A minibinder against a bacterial TRCF domain-containing protein

Target sequence: VQRDKSECLINLRVDAYIPETYIADGPGRIEAYKRIAAIQTPEDAADVLDELIDRYGDPPPSVSDLVNVSLARVQA

Starting binder, 81 residues: NNDDLDDEELEDFRAVLELFVLTKNPSIDDLRYLLGLLRRSGDRARRAARIAREVFAEARRRDPADADAYREIYDLIAAIQ

This is the structural model for those sequences.
């Protein structure tokens, strides 16, 4: 069964970022980007999301999509 | 070991830059902050600038219509070296 690699990339091009309304602090946003970029496994993705929820609350779809983009990048 | 930590930080840096390119929606202020952190590290800053140049040169080849956005990024990278 073939992985839908190109479909993932196309679907993730829309609104995958950390908005200032979720993390207003510039250094905090960069730290979050670093943690998201370090995702290697679905467990890593879940851990990052749990930390974000604890610190900033339920993430908006753009943040969830960013986590999915990062995970898809390493699984391809 | 300091070398191990430096290599890990460079891997994090590359991964963040790849996400910025892949999403086509990076905040220029966030890029400035990230690149500004590298100016505090001599040899590591040189390696990171090479990585950033490679990532954004490939991005520019794929989507040359965004040349103005990449111009500012190239200027920031040049300031590191």
């Amino acid at each position: 069964v073939q992985r839908d690699k190109s479909e993932c990339l196309i679907n993730l091009r829309v609104d995958a970022y950390i908005p200032e309304t979720y993390i207003a602090d510039g250094p905090g946003r960069i730290e979050a980007y670093k943690r998201i970029a370090a995702i290697q496994t679905p467990e890593d993705a879940a851990d990052v999301l749990d930390e974000l929820i604890d610190r900033y609350g339920d993430p908006p779809p753009s943040v969830s999509d960013l986590v999915n983009v990062s995970l898809a990048r390493v699984q391809a | 070991n300091n070398d191990d930590l430096d290599d890990e930080e460079l891997e994090d840096f590359r991964a963040v830059l790849e996400l910025f390119v892949l999403t086509k929606n990076p905040s220029i202020d966030d890029l400035r902050y990230l690149l500004g952190l590298l100016r505090r590290s001599g040899d590591r800053a040189r390696r990171a600038a090479r990585i950033a140049r490679e990532v954004f040169a490939e991005a520019r080849r794929r989507d040359p219509a965004d040349a103005d956005a990449y111009r500012e990024i190239y200027d920031l990278i040049a300031a590191i070296q």

The site on this TRCF domain-containing protein was largely helical. The target presented nonpolar side chains, including Ile30, Tyr33, Ile36, Ala37 and Val69, alongside the basic Arg29, Lys34 and Arg73. The starting binder met them with its first two helices and the intervening loop. All structures and binding effects described here are computational predictions, not measurements. Each trial made substitutions in the best binder so far, the incumbent, and was compared with it.

Trial 1. E18L replaced a glutamate in the binder's first helix that formed a salt bridge with target Arg73. Predicted affinity fell, and no reliable pose emerged. Leucine cannot pair with arginine's positive charge, which probably accounted for the loss.

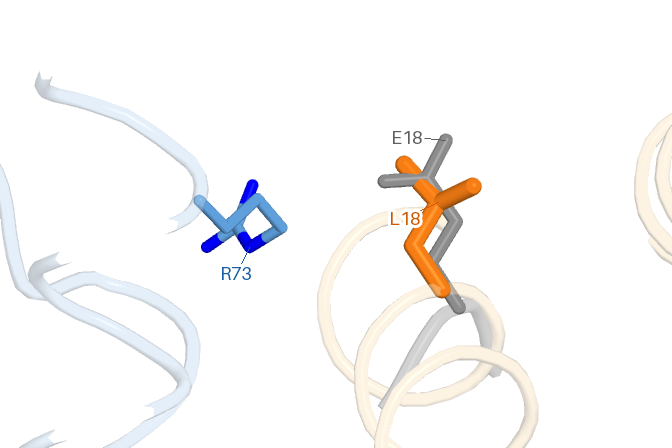
E18L beside target Arg73, with the old side chain in gray, the new one in orange and target residues in blue. In every panel, a dashed line is a polar contact in that particular model; the discussion ignores those that don't recur across predictions.

Trial 2. L19T was combined with K24Y. Binder Leu19 had rested against target Ile36, Ala37 and Ser70, while Lys24, in the binder's loop, only grazed target Arg13. The variant ranked far worse and could not be placed with confidence. A short, polar threonine may have covered the nonpolar patch poorly, but the two effects could not be separated.

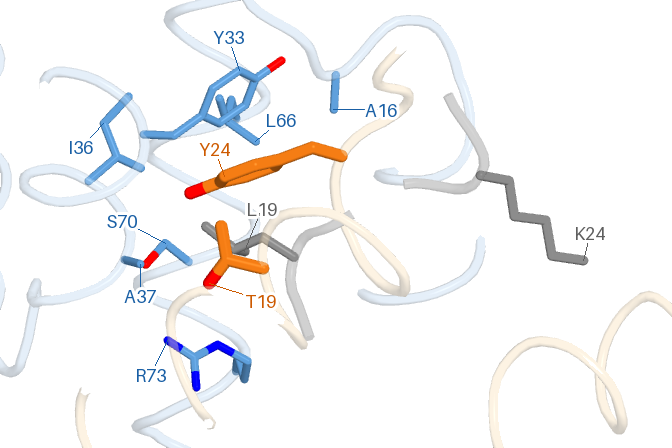
L19T and K24Y, laid onto the earlier design's pose, near target Ala16, Ile36, Ala37 and Ser70.

Trial 3. E18W and L19N changed neighbouring binder residues, one paired with target Arg73 and the other packed against target Ile36, Ala37 and Ser70. Computed binding went down sharply, leaving the pose uncertain. Losing the charge pair and putting an amide against a nonpolar surface could both have contributed.

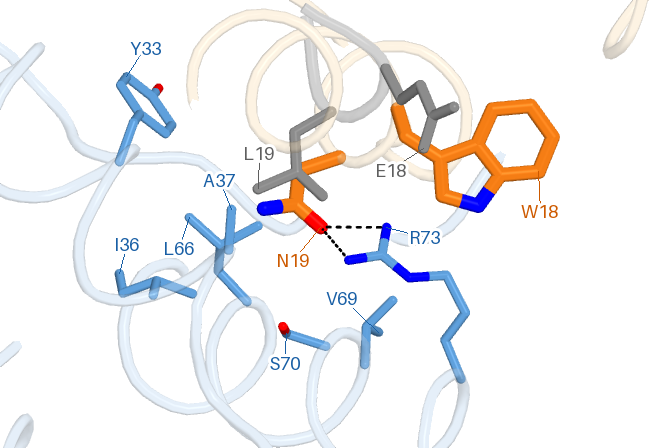
E18W and L19N with target Ile36, Ala37, Ser70 and Arg73.

Trial 4. D4A and L22A shortened two side chains of the binder's first helix. Asp4 had no consistent contact, and Leu22 lay against target Val69. Predicted affinity was essentially unchanged, and the incumbent stayed. Binder Ala4 remained out of contact and Ala22 only brushed target Val69 and Arg73, while binder Asp30 gained packing and a hydrogen bond with target Tyr33. The leucine seemed dispensable in this setting.

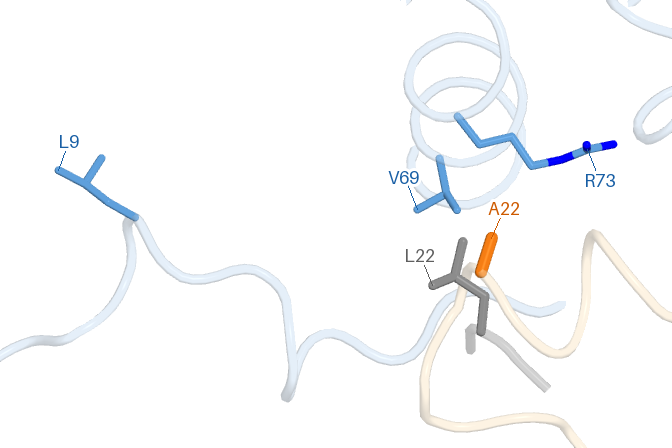
L22A with target Leu9, Val69 and Arg73.

Trial 5. E18R reversed the charge facing target Arg73, and T23Y enlarged a binder loop residue that touched target Ala16. The design ranked worse, with no dependable pose. Repulsion between arginines was a plausible cause, as was crowding by the tyrosine.

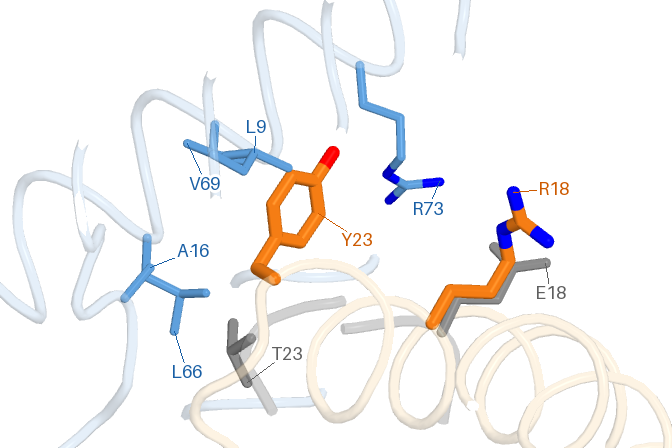
E18R and T23Y with target Ala16, Val69 and Arg73.

Trial 6. V16I added a carbon to a first-helix residue that packed against target Tyr33 and Lys34. Computed binding held level, and the substitution was not kept. Isoleucine touched the same residues. Binder Asp12 gained a salt bridge with target Lys34, and binder Asp30 packed against target Arg29 and Tyr33, without evident benefit. Either branched side chain appeared to fit.

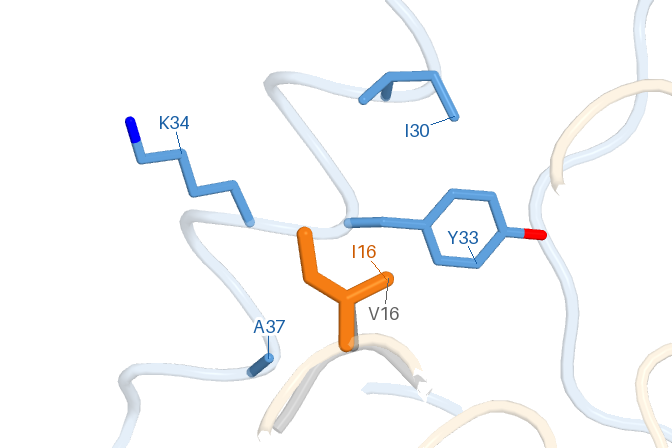
V16I with target Ile30, Tyr33, Lys34 and Ala37.

Trial 7. L19F put an aromatic ring in place of the binder leucine lying on target Ile36, Ala37 and Ser70. Predicted affinity was lower, and the binder's placement was uncertain. Since phenylalanine is also hydrophobic, the difficulty probably lay in its size and flat shape.

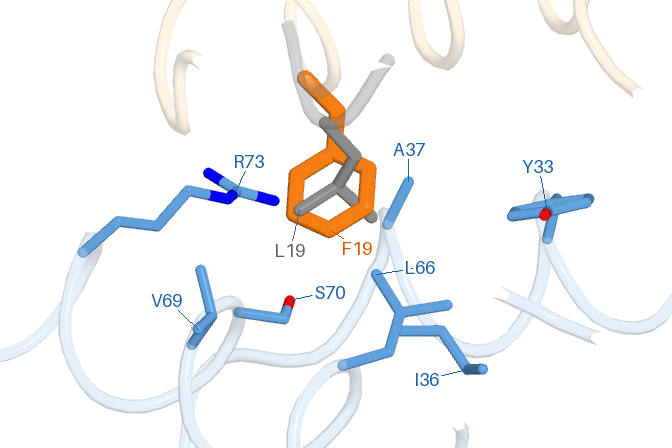
L19F with target Ile36, Ala37, Val69 and Ser70.

Trial 8. E18L was paired with F20I, exchanging the binder's partner for target Arg73 and a ring that packed against target Tyr33. The variant ranked far worse and gave no trustworthy pose. The drop exceeded that of E18L alone, suggesting that isoleucine was a poor replacement for the aromatic contact.

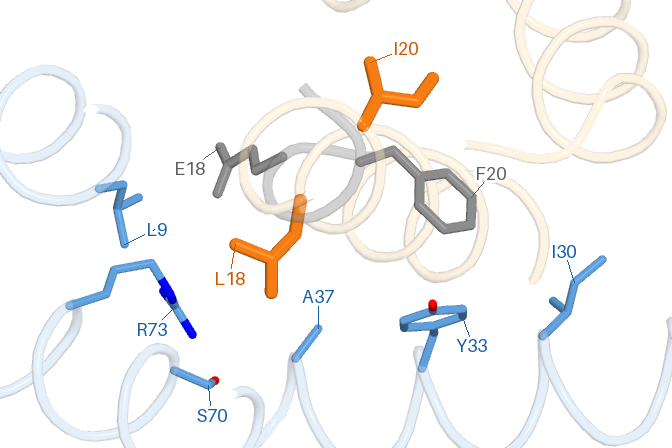
E18L and F20I with target Tyr33, Ala37 and Arg73.

Trial 9. T23V and L34Y altered the binder's loop, where Thr23 touched target Ala16, and its second helix, where Leu34 touched target Ile30. The modelled interface improved greatly, and this design became the incumbent. Binder Val23 still met target Ala16, while Tyr34 reached target Lys34 as well as Ile30. Binder Lys24 gained a backbone-to-backbone hydrogen bond with target Val14, and binder Leu19 and Asp30 added packing on target Val69 and Arg29, respectively. Exchanging a hydroxyl for a methyl may have suited the alanine, and the ring may have covered more surface, but neither substitution was tested alone.

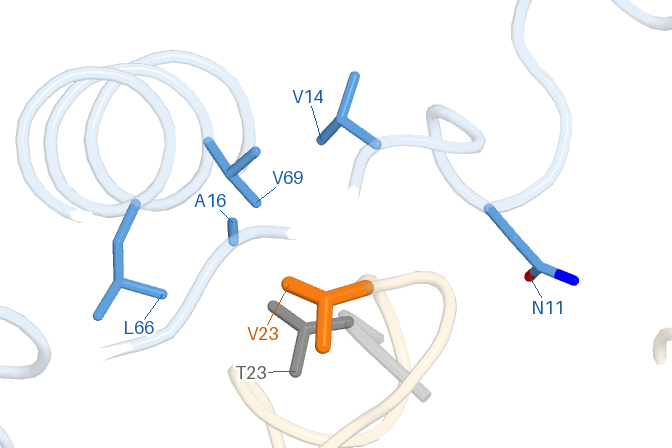
T23V with target Val14, Ala16, Leu66 and Val69.

Trial 10. E18R and Y34L replaced the binder glutamate paired with target Arg73 and the new tyrosine spanning target Ile30 and Lys34. Predicted affinity fell steeply. Binder Arg18 hardly touched target Arg73, Leu34 reached only target Ile30, and Leu19 lost target Val69. A new salt bridge between binder Asp66 and target Arg13 did not compensate. Both substitutions removed contacts, so both may have been costly.

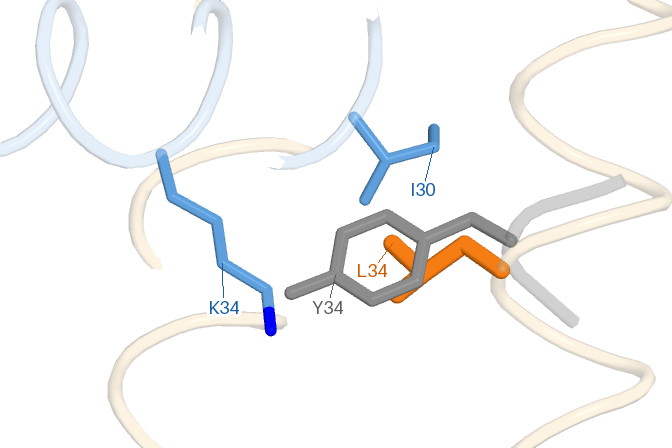
Y34L with target Ile30 and Lys34.

Trial 11. N25H changed a binder loop residue that hydrogen-bonded to target Asp15. The design ranked about the same and was not adopted. Histidine made only glancing contact with the aspartate, so the bond apparently contributed little to this incumbent.

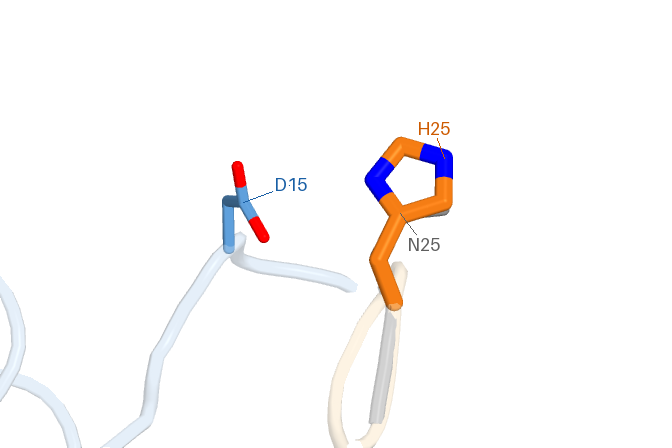
N25H beside target Asp15.

Trial 12. L19F was tried with V21T. Binder Leu19 now lay against target Ala37, Leu66, Val69 and Ser70, and binder Val21 skimmed target Asn11. The modelled interface deteriorated markedly. Binder Phe19 kept the leucine's contacts and added target Ile36, while Thr21 had no steady partner. However, binder Glu18 lost its salt bridge to target Arg73, and binder Leu22 lost target Val69. The ring may have displaced its neighbours, although a contribution from V21T could not be excluded.

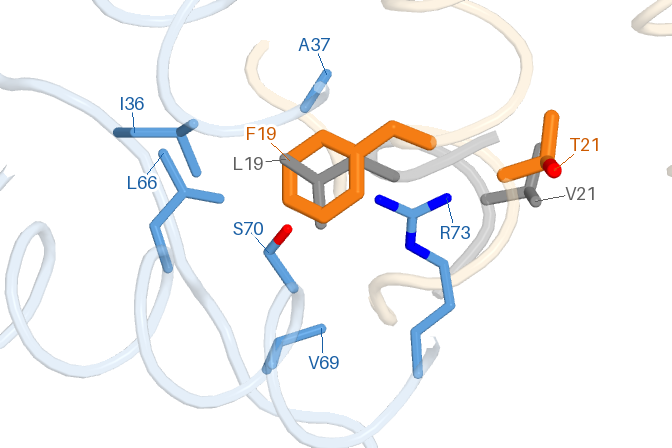
L19F and V21T with target Ile36, Ala37, Leu66, Val69, Ser70 and Arg73.

Trial 13. R39V replaced an arginine in a later binder loop that had no consistent contact with the target. Predicted affinity rose substantially, giving a new incumbent. The valine made no steady contact either. Instead, the backbone of binder Val21, Leu22 and Val23 gained hydrogen bonds to target Arg13, while binder Asp30 lost one to target Tyr33. The effect was presumably indirect, perhaps through the binder's conformation or its reduced positive charge near a basic site. The contacts did not reveal the route.

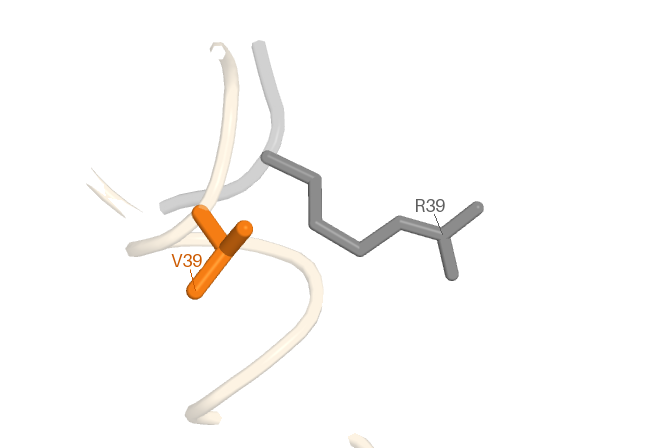
R39V, with no target residue close enough to be drawn.

Trial 14. L19S shortened the binder leucine that by now touched target Ile36, Ala37, Val69, Ser70 and Arg73. Predicted affinity was much lower. Serine barely reached target Leu66 and Arg73. Binder Leu22 and Val23 lost their backbone bonds to target Arg13, and binder Arg62 left target Leu9, although binder Asp30 regained its bond to target Tyr33. The leucine probably both filled the nonpolar patch and helped seat the adjoining loop.

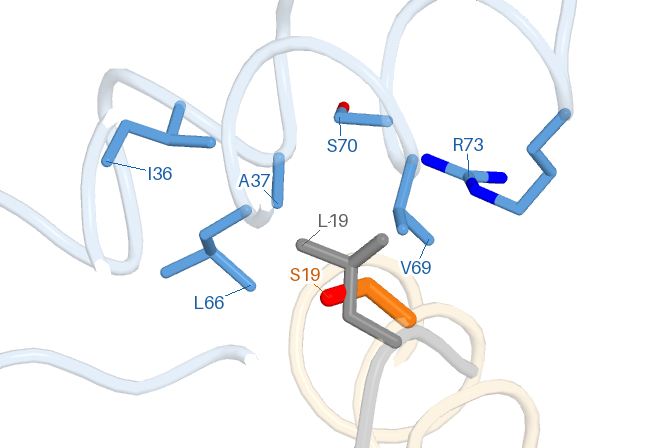
L19S with target Ile36, Ala37, Leu66, Val69, Ser70 and Arg73.

Trial 15. K24P replaced a binder loop residue that lay along target Arg13, Val14 and Asp15 and hydrogen-bonded to the Val14 backbone. Computed binding went far down. Proline retained only packing against target Val14. Binder Val21 lost its bond to target Arg13, and binder Asp12 and Ala15 lost contact with target Lys34 and Ala37, respectively. Proline lacks an amide hydrogen and restricts the backbone, either of which could have disrupted the pairing between the loops.

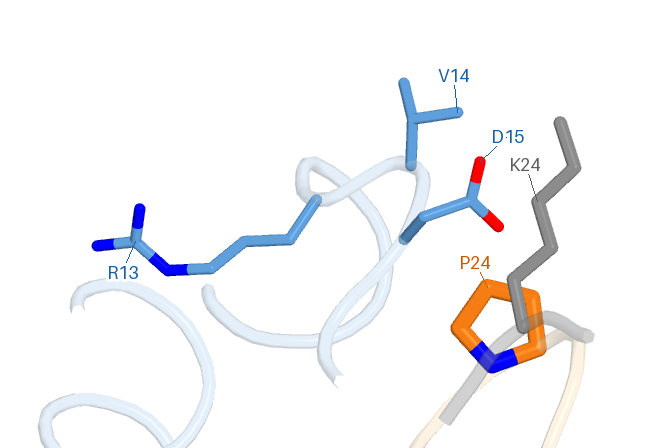
K24P with target Arg13, Val14 and Asp15.

Trial 16. L37E introduced a charge at a second-helix position with no steady target contact. Predicted affinity scarcely moved, and the incumbent was retained. The glutamate also stayed clear of the target, which probably explained the tolerance. Binder Glu18 gained some packing against target Arg73.

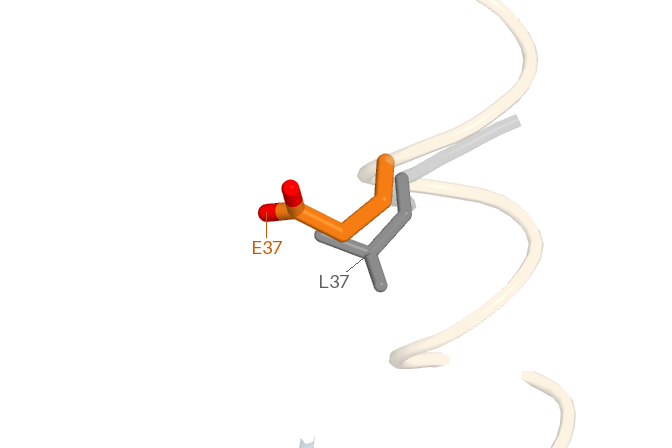
L37E, with no target residue near enough to appear.

Trial 17. L22A and N25H were combined. Binder Leu22 now packed against target Leu9, Leu12 and Arg73 and bonded through its backbone to target Arg13, while binder Asn25 hydrogen-bonded to target Asp15. The design ranked far worse. Both new side chains made only marginal contact. Binder Leu19 also lost target Val69, Val21 its bond to target Arg13, and Arg62 its contact with target Leu9. Each substitution had been tolerated in an earlier design. The leucine's broader contacts may since have made it important, though the histidine or the combination could have been responsible.

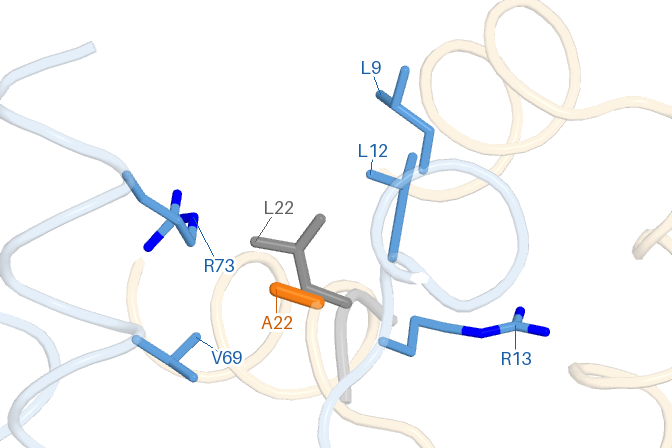
L22A with target Leu9, Leu12, Arg13, Val69 and Arg73.

Trial 18. L19W placed tryptophan where the binder's leucine met target Ile36, Ala37, Val69, Ser70 and Arg73. Predicted affinity fell heavily, and no convincing pose was found. Together with the earlier variants, this suggested a space that fitted leucine but accommodated neither rings nor smaller polar groups well.

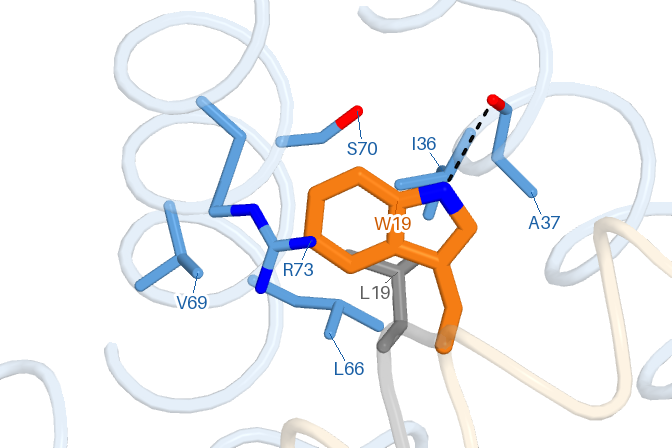
L19W with target Ile36, Ala37, Val69, Ser70 and Arg73.

Trial 19. Y34L was coupled with A49L. Binder Tyr34 lay on target Ile30 and Lys34, whereas Ala49, in the binder's third helix, had no regular contact. The modelled interface deteriorated severely. Binder Leu34 kept only target Ile30, and Leu49 found no partner. Binder Leu22 and Val23 lost their bonds to target Arg13, and binder Lys24 no longer packed on target Val14. The result echoed trial 10 in pointing to the tyrosine, although the bulkier Leu49 might have disturbed the binder's fold.

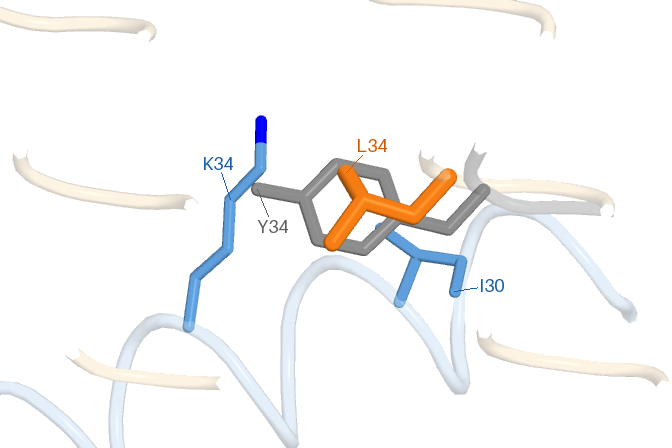
Y34L beside target Ile30 and Lys34.

The best design was the incumbent from trial 13, carrying T23V, L34Y and R39V. It ranked far better than the starting binder, and its interface was predicted with confidence.

Final binder: NNDDLDDEELEDFRAVLELFVLVKNPSIDDLRYYLGLLVRSGDRARRAARIAREVFAEARRRDPADADAYREIYDLIAAIQ

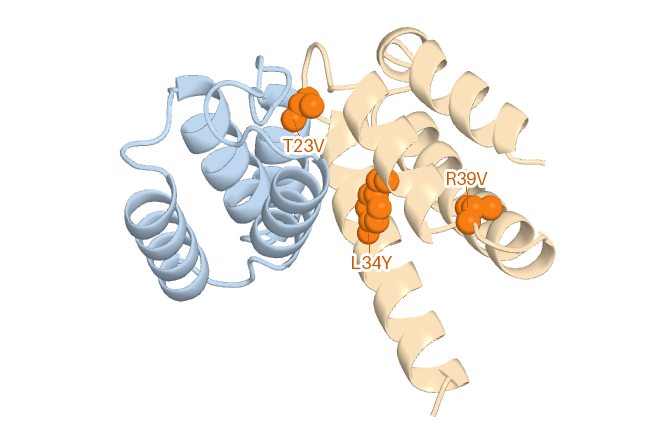
The final complex, with the target in pale blue, the binder in pale orange and side chains that differ from the start as orange spheres.

For this target, the predictions favored a first helix that combined close nonpolar fit with complementary charge. Leucine at binder position 19 suited the patch around target Ile36, Ala37, Val69 and Ser70, and glutamate at 18 paired with target Arg73. Position 16 accepted valine or isoleucine. With less certainty, the predictions favored phenylalanine at binder position 20 against target Tyr33, and leucine at 22 against target Leu9 and Leu12.

They also favored a binder segment, positions 21 to 24, able to hydrogen-bond through its backbone to target Arg13 and Val14. Valine at 23, against target Ala16, and tyrosine at 34, across target Ile30 and Lys34, were favored as a pair. Away from the interface, valine was preferred to arginine at 39. The changes to avoid, by these predictions, were aromatic or small polar side chains at binder position 19, loss or reversal of the negative charge at 18, and proline at 24.